The surface covered by the binder, a nanobody, ran across the helices of an Asgard group PqqD family protein and onto neighbouring strands and loops. It combined a hydrophobic patch with charged residues at its edges.

Target sequence, possibly one domain of the protein: MDLDVRPIHSGQRVGLELSRRQIVLKNEEGDTKEVAPLVYVVWRKCNSENTVNDLIEYCVDRTRKSKEFISGIVFDILKDLKNTGFLEY

Starting nanobody: EVQLVESGGGLVQPGGSLRLSCAASGRTLRIVAMAWFRQAPGQEREFVAGINLITDSTLYADSVRGRFTNSRDNSKNTLYLQMNSLRAEDTAVYYCAASKNPLKPVLDDEKYYNYWGQGTLVTVSS

Predicted complex (target, then binder):
């Protein structure tokens, strides 16, 4: 994945699933998706101003985990969000 | 790919302690959660303890809270379960499980985990 790309999210936060503390997103196609809080934060930060590298550095700072570990996680998050209609890049 | 090997099971008296280990090997970099489950004879497999490796948050089944502690050694890709104040009802085969899915962690749902060890038997008996 190109680290200089600036992803842009689509859809809206529409609720909270309380039993598992998941955020509910809805895309423009009407599909809903429950996501963990970290996934929601990454999605929200996809605002055409943050590069993929910026997202990785943010998650490294927040989790205090290695860049190698976090990079893979962020790539998986971005790929899943794009494939399910919540992100473009 | 990922292989999980449990060890540390055995025979122990009520009130005793055991420490279980789960060694992860293979392509372990993307493991984002690990857990212990157990299955007693004639019972369904049940959640014991789990850890989110991104956030370091932990979850325990009510039946073991305060007696069991999850921990891990990052340098060895090893998950530990310290079991104290053991009771006869803790007798079971204990399984280690792992997941690479960061999107919707459900630590207490066995369907969340894709990698499983062979199990280690813990017997608590007088």
């Amino acid at each position: 994945m190109d680290l200089d790309v600036r992803p842009i999210h689509s859809g809206q936060r529409v609720g909270l699933e309380l039993s598992r503390r998941q955020i509910v997103l809805k895309n423009e196609e009407g599909d809903t998706k429950e996501v963990a809080p970290l996934v929601y934060v990454v999605w929200r930060k996809c605002n055409s101003e943050n590069t993929v590298n910026d997202l990785i550095e943010y998650c490294v700072d927040r989790t205090r985990k290695s860049k190698e570990f976090i990079s893979g996680i962020v790539f998986d998050i971005l790929k899943d969000l794009k494939n399910t209609g919540f992100l473009e890049y | 790919e990922v292989q999980l090997v449990e060890s540390g099971g055995g025979l122990v008296q009520p009130g005793g302690s055991l420490r279980l280990s789960c060694a992860a090997s293979g392509r372990t970099l993307r493991i984002v959660a690990m857990a212990w489950f157990r299955q007693a004879p004639g019972q369904e497999r049940e959640f014991v303890a789990g850890i989110n490796l991104i956030t370091d948050s932990t979850l325990y089944a009510d039946s073991v809270r305060g007696r069991f502690t999850n921990s891990r050694d990052n340098s060895k890709n090893t998950l530990y379960l310290q079991m104290n104040s053991l009771r006869a009802e803790d007798t079971a085969v204990y399984y280690c499980a792992a997941s690479k899915n960061p999107l919707k962690p459900v630590l207490d749902d066995e369907k969340y985990y894709n990698y499983w060890g062979q199990g280690t038997l813990v017997t608590v008996s007088s």

Structures and outcomes were all computed by modelling, and none was measured. Numbering is sequential along each chain, not by an antibody scheme.

Initially, CDR1 and CDR2 covered the target's Phe69 and Ile73, flanked by salt bridges to its Lys65 and Asp76. CDR3 reached from its Ile77 to Arg20. This design was the first baseline, the running best against which each step's nanobody edits were compared.

Step 1 changed proline 102 to tyrosine and lysine 104 to tyrosine in CDR3. The proline had rested on the target's Ile73, and the lysine had formed a salt bridge with its Glu34. Predicted affinity decreased sharply, and the complex could not be modelled reliably. Two bulky rings may have been too much for this loop.

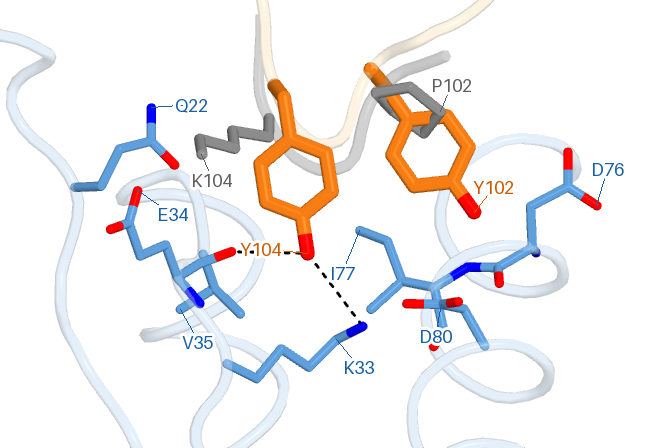
Proline 102 to tyrosine and lysine 104 to tyrosine, old side chains gray and new ones orange, with target residues including Glu34 and Ile77 in blue. Only one of the repeated predictions is pictured each time, with dashes for its possible hydrogen bonds; the description keeps to bonds found in a majority of the models.

Step 2 changed proline 105 to glycine, where the proline had only grazed the target's Gln22 and Ala36. This was predicted to strengthen binding and became the baseline. Glycine still brushed Ala36, while nanobody Val106 gained the target's Gln22 and Asp109 paired with its Arg20, although the Glu34 salt bridge disappeared. A more flexible backbone probably let CDR3 resettle.

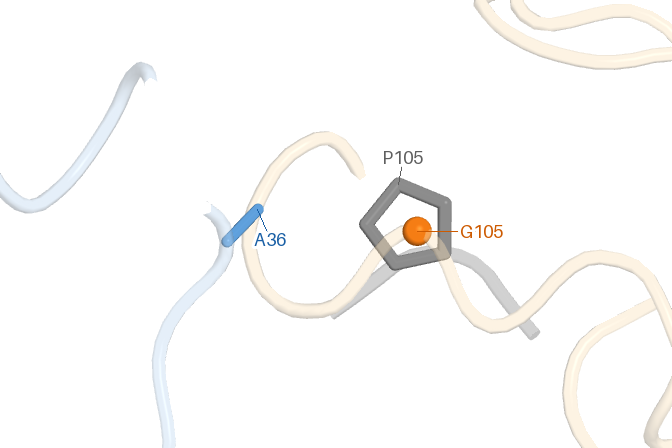
Proline 105 to glycine, beside target Ala36.

Step 3 took aspartate 56 to glutamate in CDR2, lengthening the salt-bridge partner of the target's Lys65. The variant was predicted to bind worse and was dropped. The bridge survived, but nanobody Val106 lost the target's Gln22, perhaps through a small shift in pose.

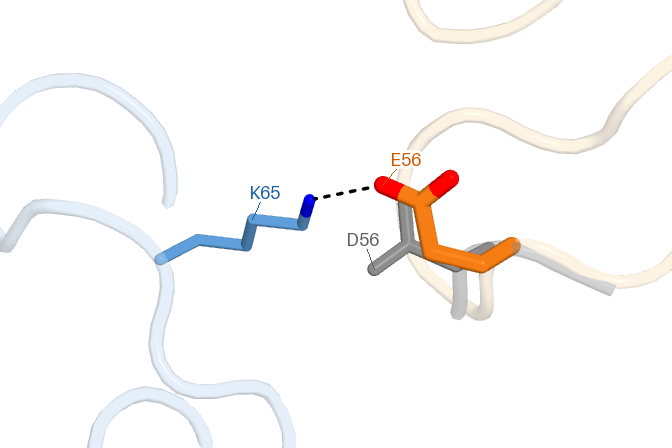
Aspartate 56 to glutamate, with target Lys65.

Step 4 combined aspartate 56 to glutamate with leucine 53 to tyrosine. The aspartate had paired with the target's Lys65, and the leucine had skimmed Lys65 and Phe69. Predicted affinity decreased, so neither edit was kept. Glutamate both paired with and leaned on Lys65, while tyrosine stayed peripheral and offered no evident compensation.

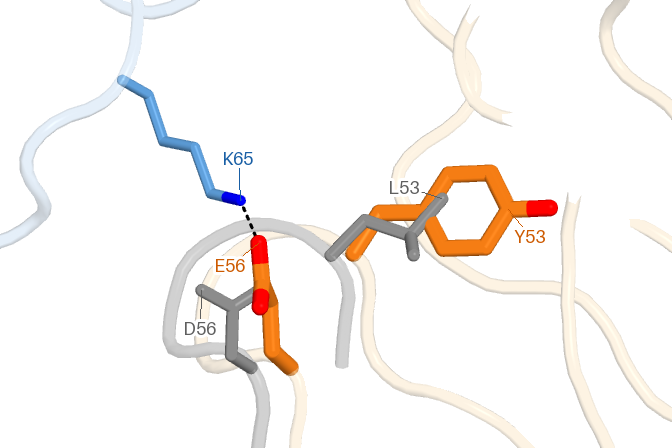
Aspartate 56 to glutamate and leucine 53 to tyrosine, with target Lys65.

Step 5 trimmed valine 106 to alanine in CDR3, where valine had lain against the target's Arg20 and Gln22. Predicted affinity held steady, and the baseline stood. Alanine made no lasting contact and nanobody Asp109 lost its salt bridge, suggesting that this edge contributed little.

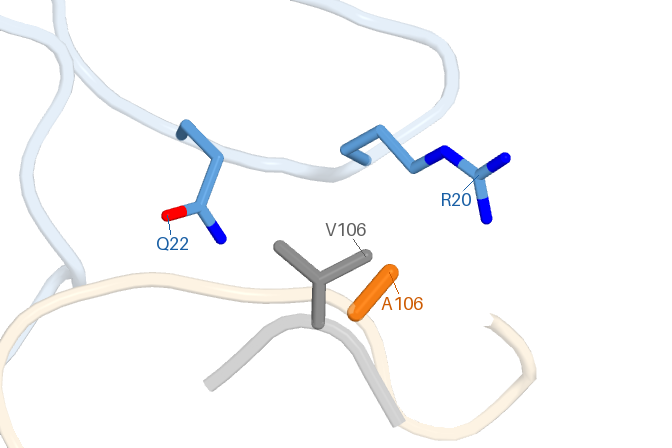
Valine 106 to alanine, with target Arg20 and Gln22.

Step 6 changed arginine 30 to glutamine in CDR1. Arginine had covered the target's Gly72 and paired with its Asp76. Predicted binding was essentially unchanged, and arginine stayed. Glutamine hardly reached either residue, so the salt bridge seemed dispensable, as solvent-exposed ones often are.

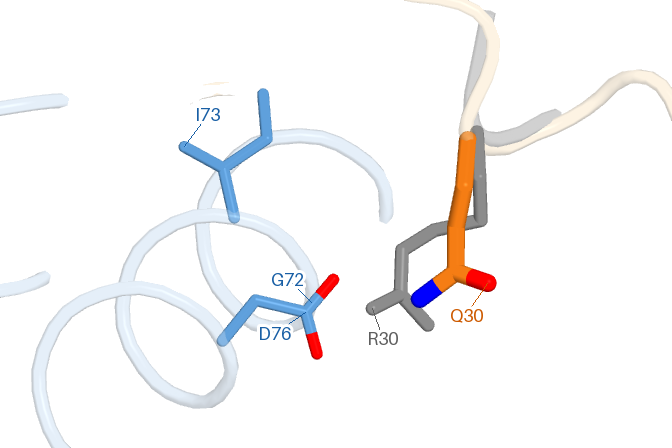
Arginine 30 to glutamine, with target Gly72, Ile73 and Asp76.

Step 7 changed leucine 29 to phenylalanine, at a CDR1 position then touching only the target's Glu68. Predicted affinity increased, and the edit entered the baseline. The ring contacted both Glu68 and Phe69, plausibly burying more of the helix's nonpolar surface.

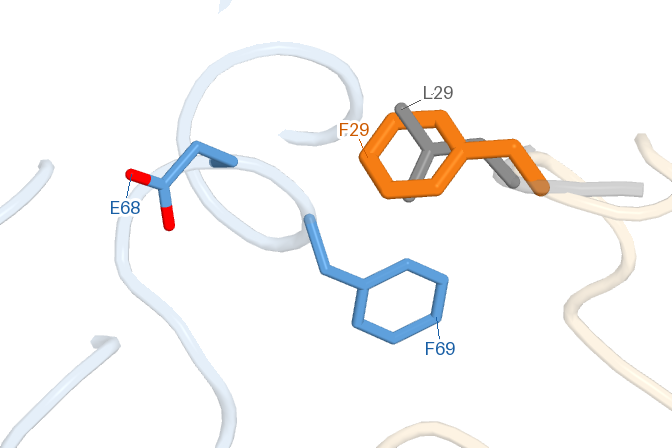
Leucine 29 to phenylalanine, with target Glu68 and Phe69.

Step 8 changed proline 102 to lysine and valine 106 to glutamate. Proline had contacted the target's Ile73, and valine its Arg20 and Gln22. The pair was predicted to weaken binding greatly and was discarded. No dependable pose emerged. Placing a charge against the hydrophobic patch was a possible cause, though neither edit was tested alone.

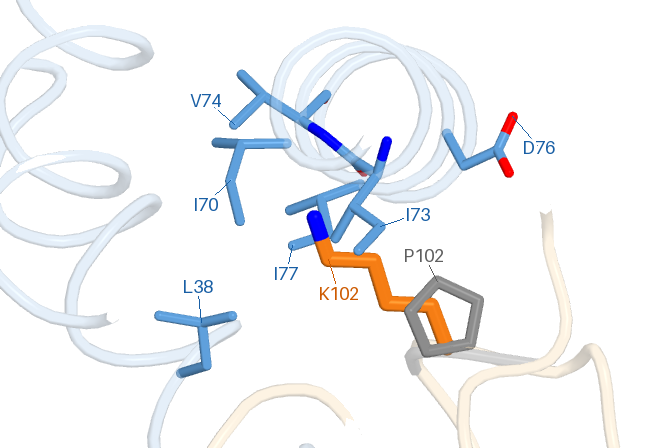
Proline 102 to lysine, laid onto the earlier design's pose near target Ile73 and Ile77.

Step 9 changed leucine 103 to isoleucine and lysine 104 to arginine. Leucine had sat on the target's Ile77 and Asp80 with a backbone hydrogen bond to Ala36, and lysine had made a backbone hydrogen bond to Gln22. The variant was predicted to bind better, and both edits were carried forward. Isoleucine kept leucine's contacts, while arginine lay near the target's like-charged Arg20. Nanobody Pro102 gained the target's Ile77, and Asp108 paired with Arg20. Better seating of the whole loop may have outweighed the repulsion.

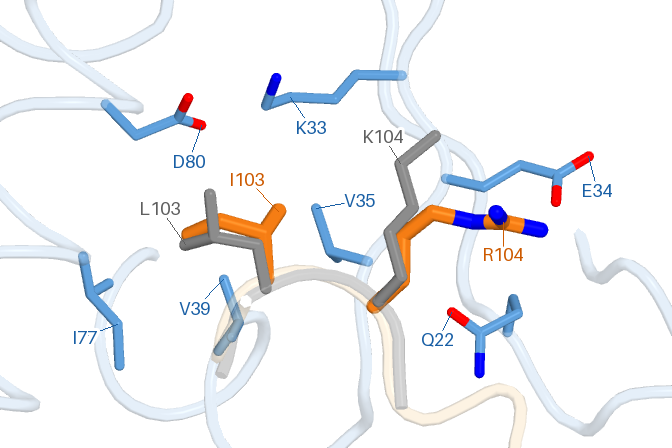
Leucine 103 to isoleucine and lysine 104 to arginine, with target residues including Gln22, Ile77 and Asp80.

Step 10 changed phenylalanine 29 to leucine and isoleucine 31 to glutamate. The ring had covered the target's Glu68 and Phe69, and isoleucine had brushed Phe69. A large decrease in predicted affinity followed, and both edits were dropped. Leucine made no stable contact, glutamate stayed marginal, and nanobody Arg30 and Val32 lost their packing on the helix. CDR1 had apparently loosened.

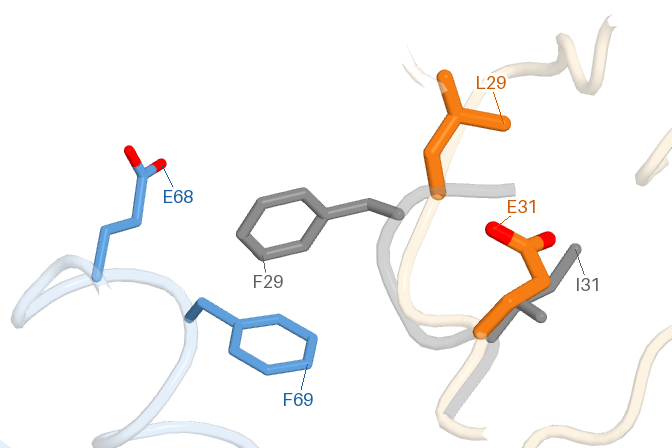
Phenylalanine 29 to leucine and isoleucine 31 to glutamate, with target Glu68 and Phe69.

Step 11 changed isoleucine 103 to leucine and valine 106 to asparagine. Isoleucine had engaged the target's Ala36, Ile77 and Asp80, and valine its Arg20 and Gln22. This was predicted to weaken binding and was not kept. Leucine preserved its position's contacts, and asparagine retained only Arg20. The contacts that nanobody Pro102 and Asp108 had gained in step 9 vanished, hinting that isoleucine helped position the loop.

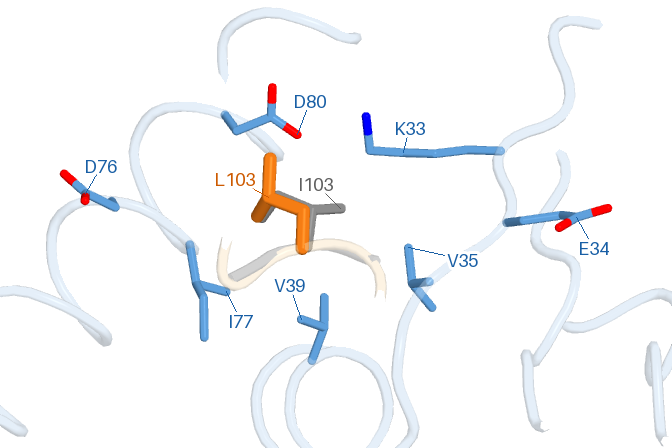
Isoleucine 103 to leucine, with target residues including Val39, Ile77 and Asp80.

Step 12 changed valine 106 to aspartate, again beside the target's Arg20 and Gln22. Predicted affinity stayed level, and valine remained. Aspartate touched Arg20 without a salt bridge, nanobody Asp108 and Asp109 lost theirs, and Arg104 reached the target's Glu34. This edge seemed able to trade contacts at little cost.

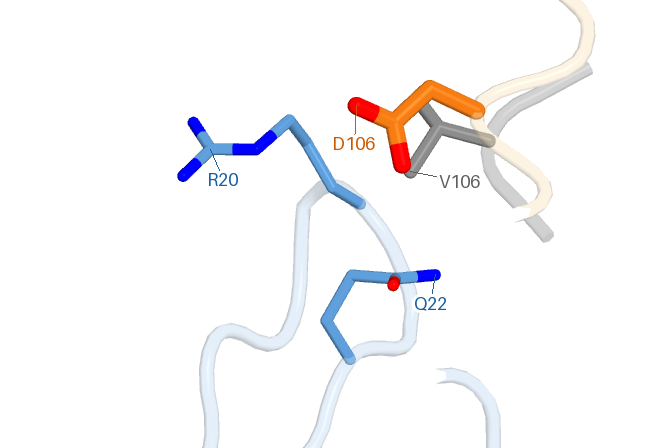
Valine 106 to aspartate, with target Arg20 and Gln22.

Step 13 changed asparagine 101 to aspartate, at a CDR3 position without steady target contact. The predicted effect was neutral, and the edit was left out. Aspartate also stayed clear of the target, so its charge presumably found no partner there.

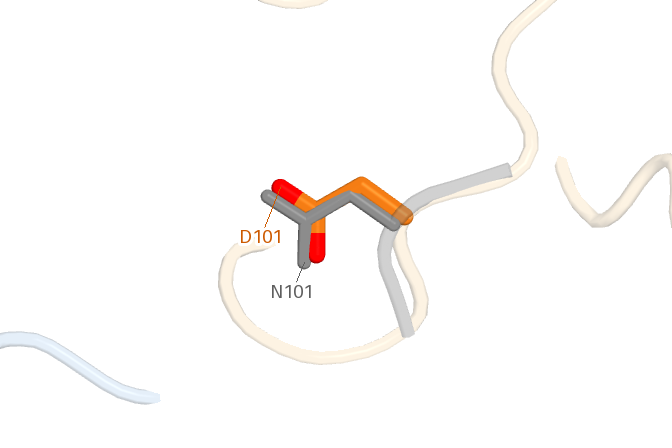
Asparagine 101 to aspartate, with no target residue close enough to draw.

Step 14 changed threonine 55 to aspartate in CDR2, where threonine had no lasting hold on the target. The variant was predicted to bind about as well, leaving the baseline intact. Aspartate made no contact either. As in step 13, nanobody Arg104 gained a backbone hydrogen bond to the target's Gln22 and Asp108 lost its packing on Arg20, apparently minor adjustments.

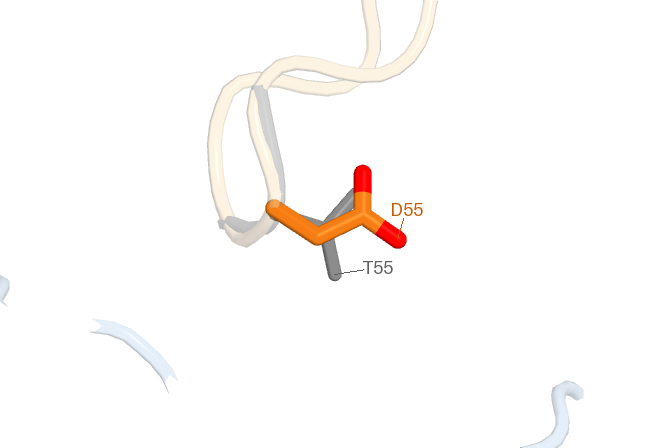
Threonine 55 to aspartate, with no target residue within drawing range.

Step 15 changed phenylalanine 29 to isoleucine and aspartate 108 to tyrosine. These residues had met, respectively, the target's Glu68 and Phe69, and its Arg20 through a salt bridge. Predicted affinity decreased steeply, and the pair was rejected. The model found no trustworthy pose, possibly because both ends of the interface had been disturbed at once.

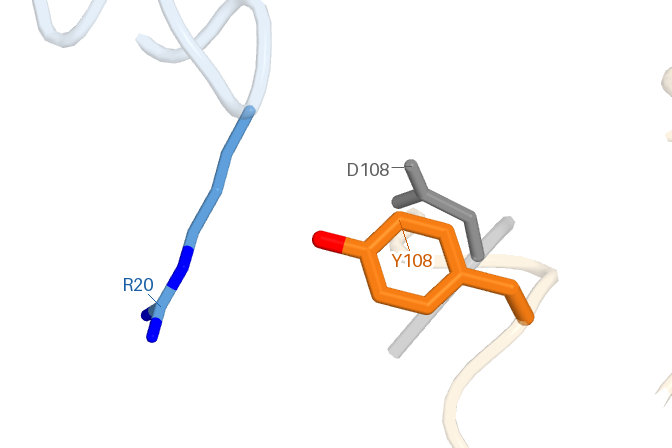
Aspartate 108 to tyrosine, with target Arg20.

Step 16 changed aspartate 56 to glutamate and leucine 107 to threonine. Aspartate had paired with the target's Lys65, while leucine had no steady contact. Predicted binding barely moved, and neither edit was retained. Glutamate kept the bridge and threonine grazed the target's Arg20. Nanobody Thr55 and Thr58 reached the target's Leu38 and Arg21, while Val106 lost its packing and Asp108 its salt bridge, so gains and losses may have cancelled.

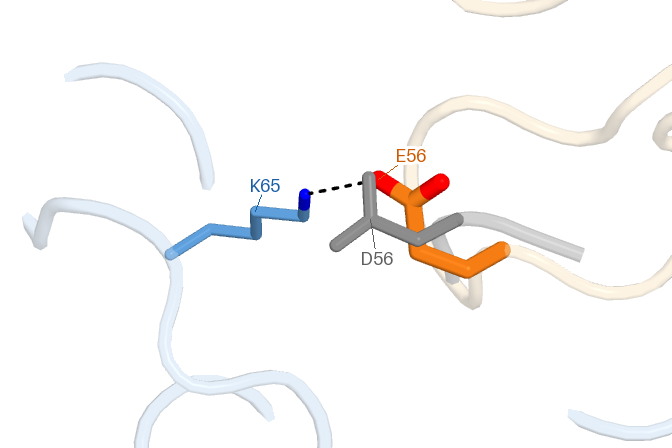
Aspartate 56 to glutamate, beside target Lys65.

Step 17 changed isoleucine 54 to methionine and isoleucine 103 to leucine. The former had spanned the target's Phe69 and Ile73, and the latter had engaged its Ala36, Ile77 and Asp80. The variant was predicted to bind far worse and was set aside. Methionine lost Phe69, although leucine kept its contacts and added the target's Val39. Both edits removed a β-branched side chain, whose rigidity may have suited the patch.

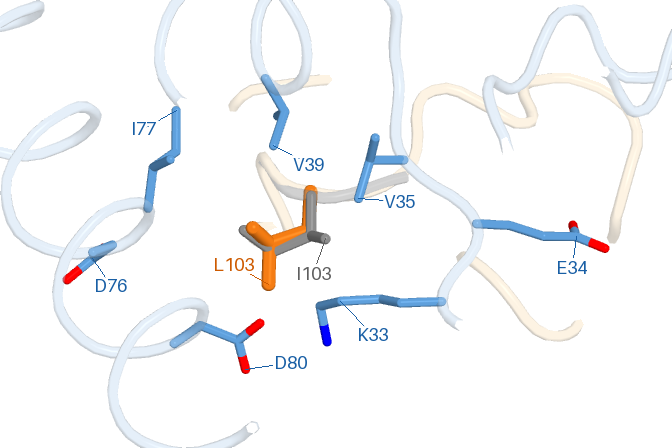
Isoleucine 103 to leucine, near target Val39, Ile77 and Asp80.

Step 18 changed lysine 111 to serine, at a CDR3 position with no regular target contact. Predicted affinity was much the same, and lysine stayed. Serine remained off the interface, and nanobody Asp108 lost the target's Arg20, again suggesting that this pairing was optional.

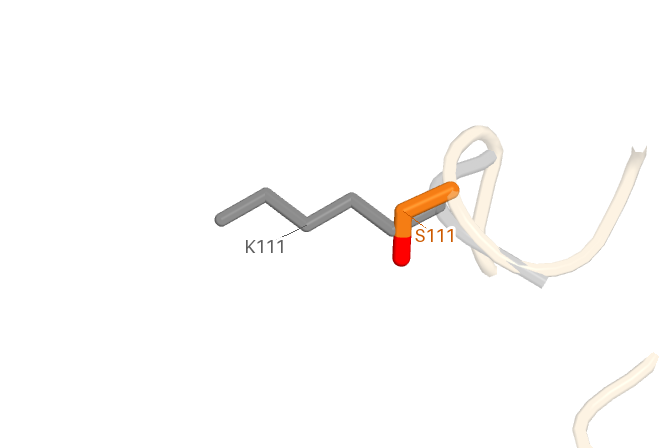
Lysine 111 to serine, with no target residue near enough to show.

The best design was the baseline from step 9, carrying Phe29, Ile103, Arg104 and Gly105. It had a confidently modelled interface and was predicted to bind far better than the start.

Final nanobody: EVQLVESGGGLVQPGGSLRLSCAASGRTFRIVAMAWFRQAPGQEREFVAGINLITDSTLYADSVRGRFTNSRDNSKNTLYLQMNSLRAEDTAVYYCAASKNPIRGVLDDEKYYNYWGQGTLVTVSS

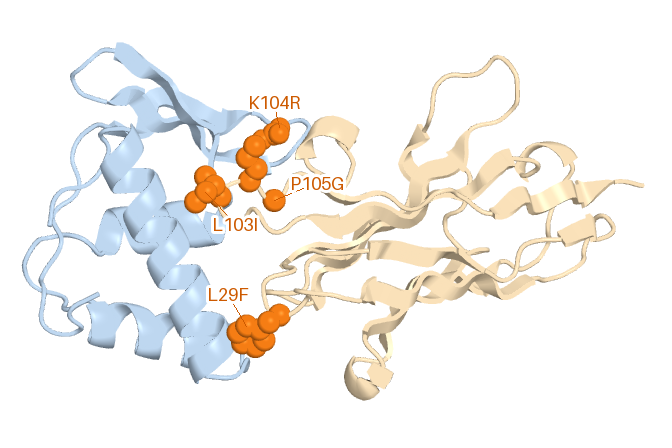
The final complex, target pale blue and nanobody pale orange, with side chains that differ from the start as orange spheres.

The predictions favored nonpolar cover of the target's helices. That meant an aromatic ring at nanobody position 29 over Glu68 and Phe69, with Val32 and Ile54 on Ile73 and Ile54 also on Phe69. In CDR3 they favored Pro102 and Ile103 on the target's Ile77, the backbone hydrogen bond from position 103 to its Ala36, and glycine at 105. Ile103 arrived together with Arg104, and the evidence for Ile54 and Pro102 also came only from paired edits.

At the edges, aspartate at nanobody position 56 was predicted to serve the target's Lys65 as well as or better than glutamate. Salt bridges to its Asp76 and Arg20 appeared expendable, and position 106 tolerated alanine or aspartate. The predictions argued against combinations that put a bulky or charged residue at 102, removed the ring at 29, or replaced isoleucine at 54 or 103.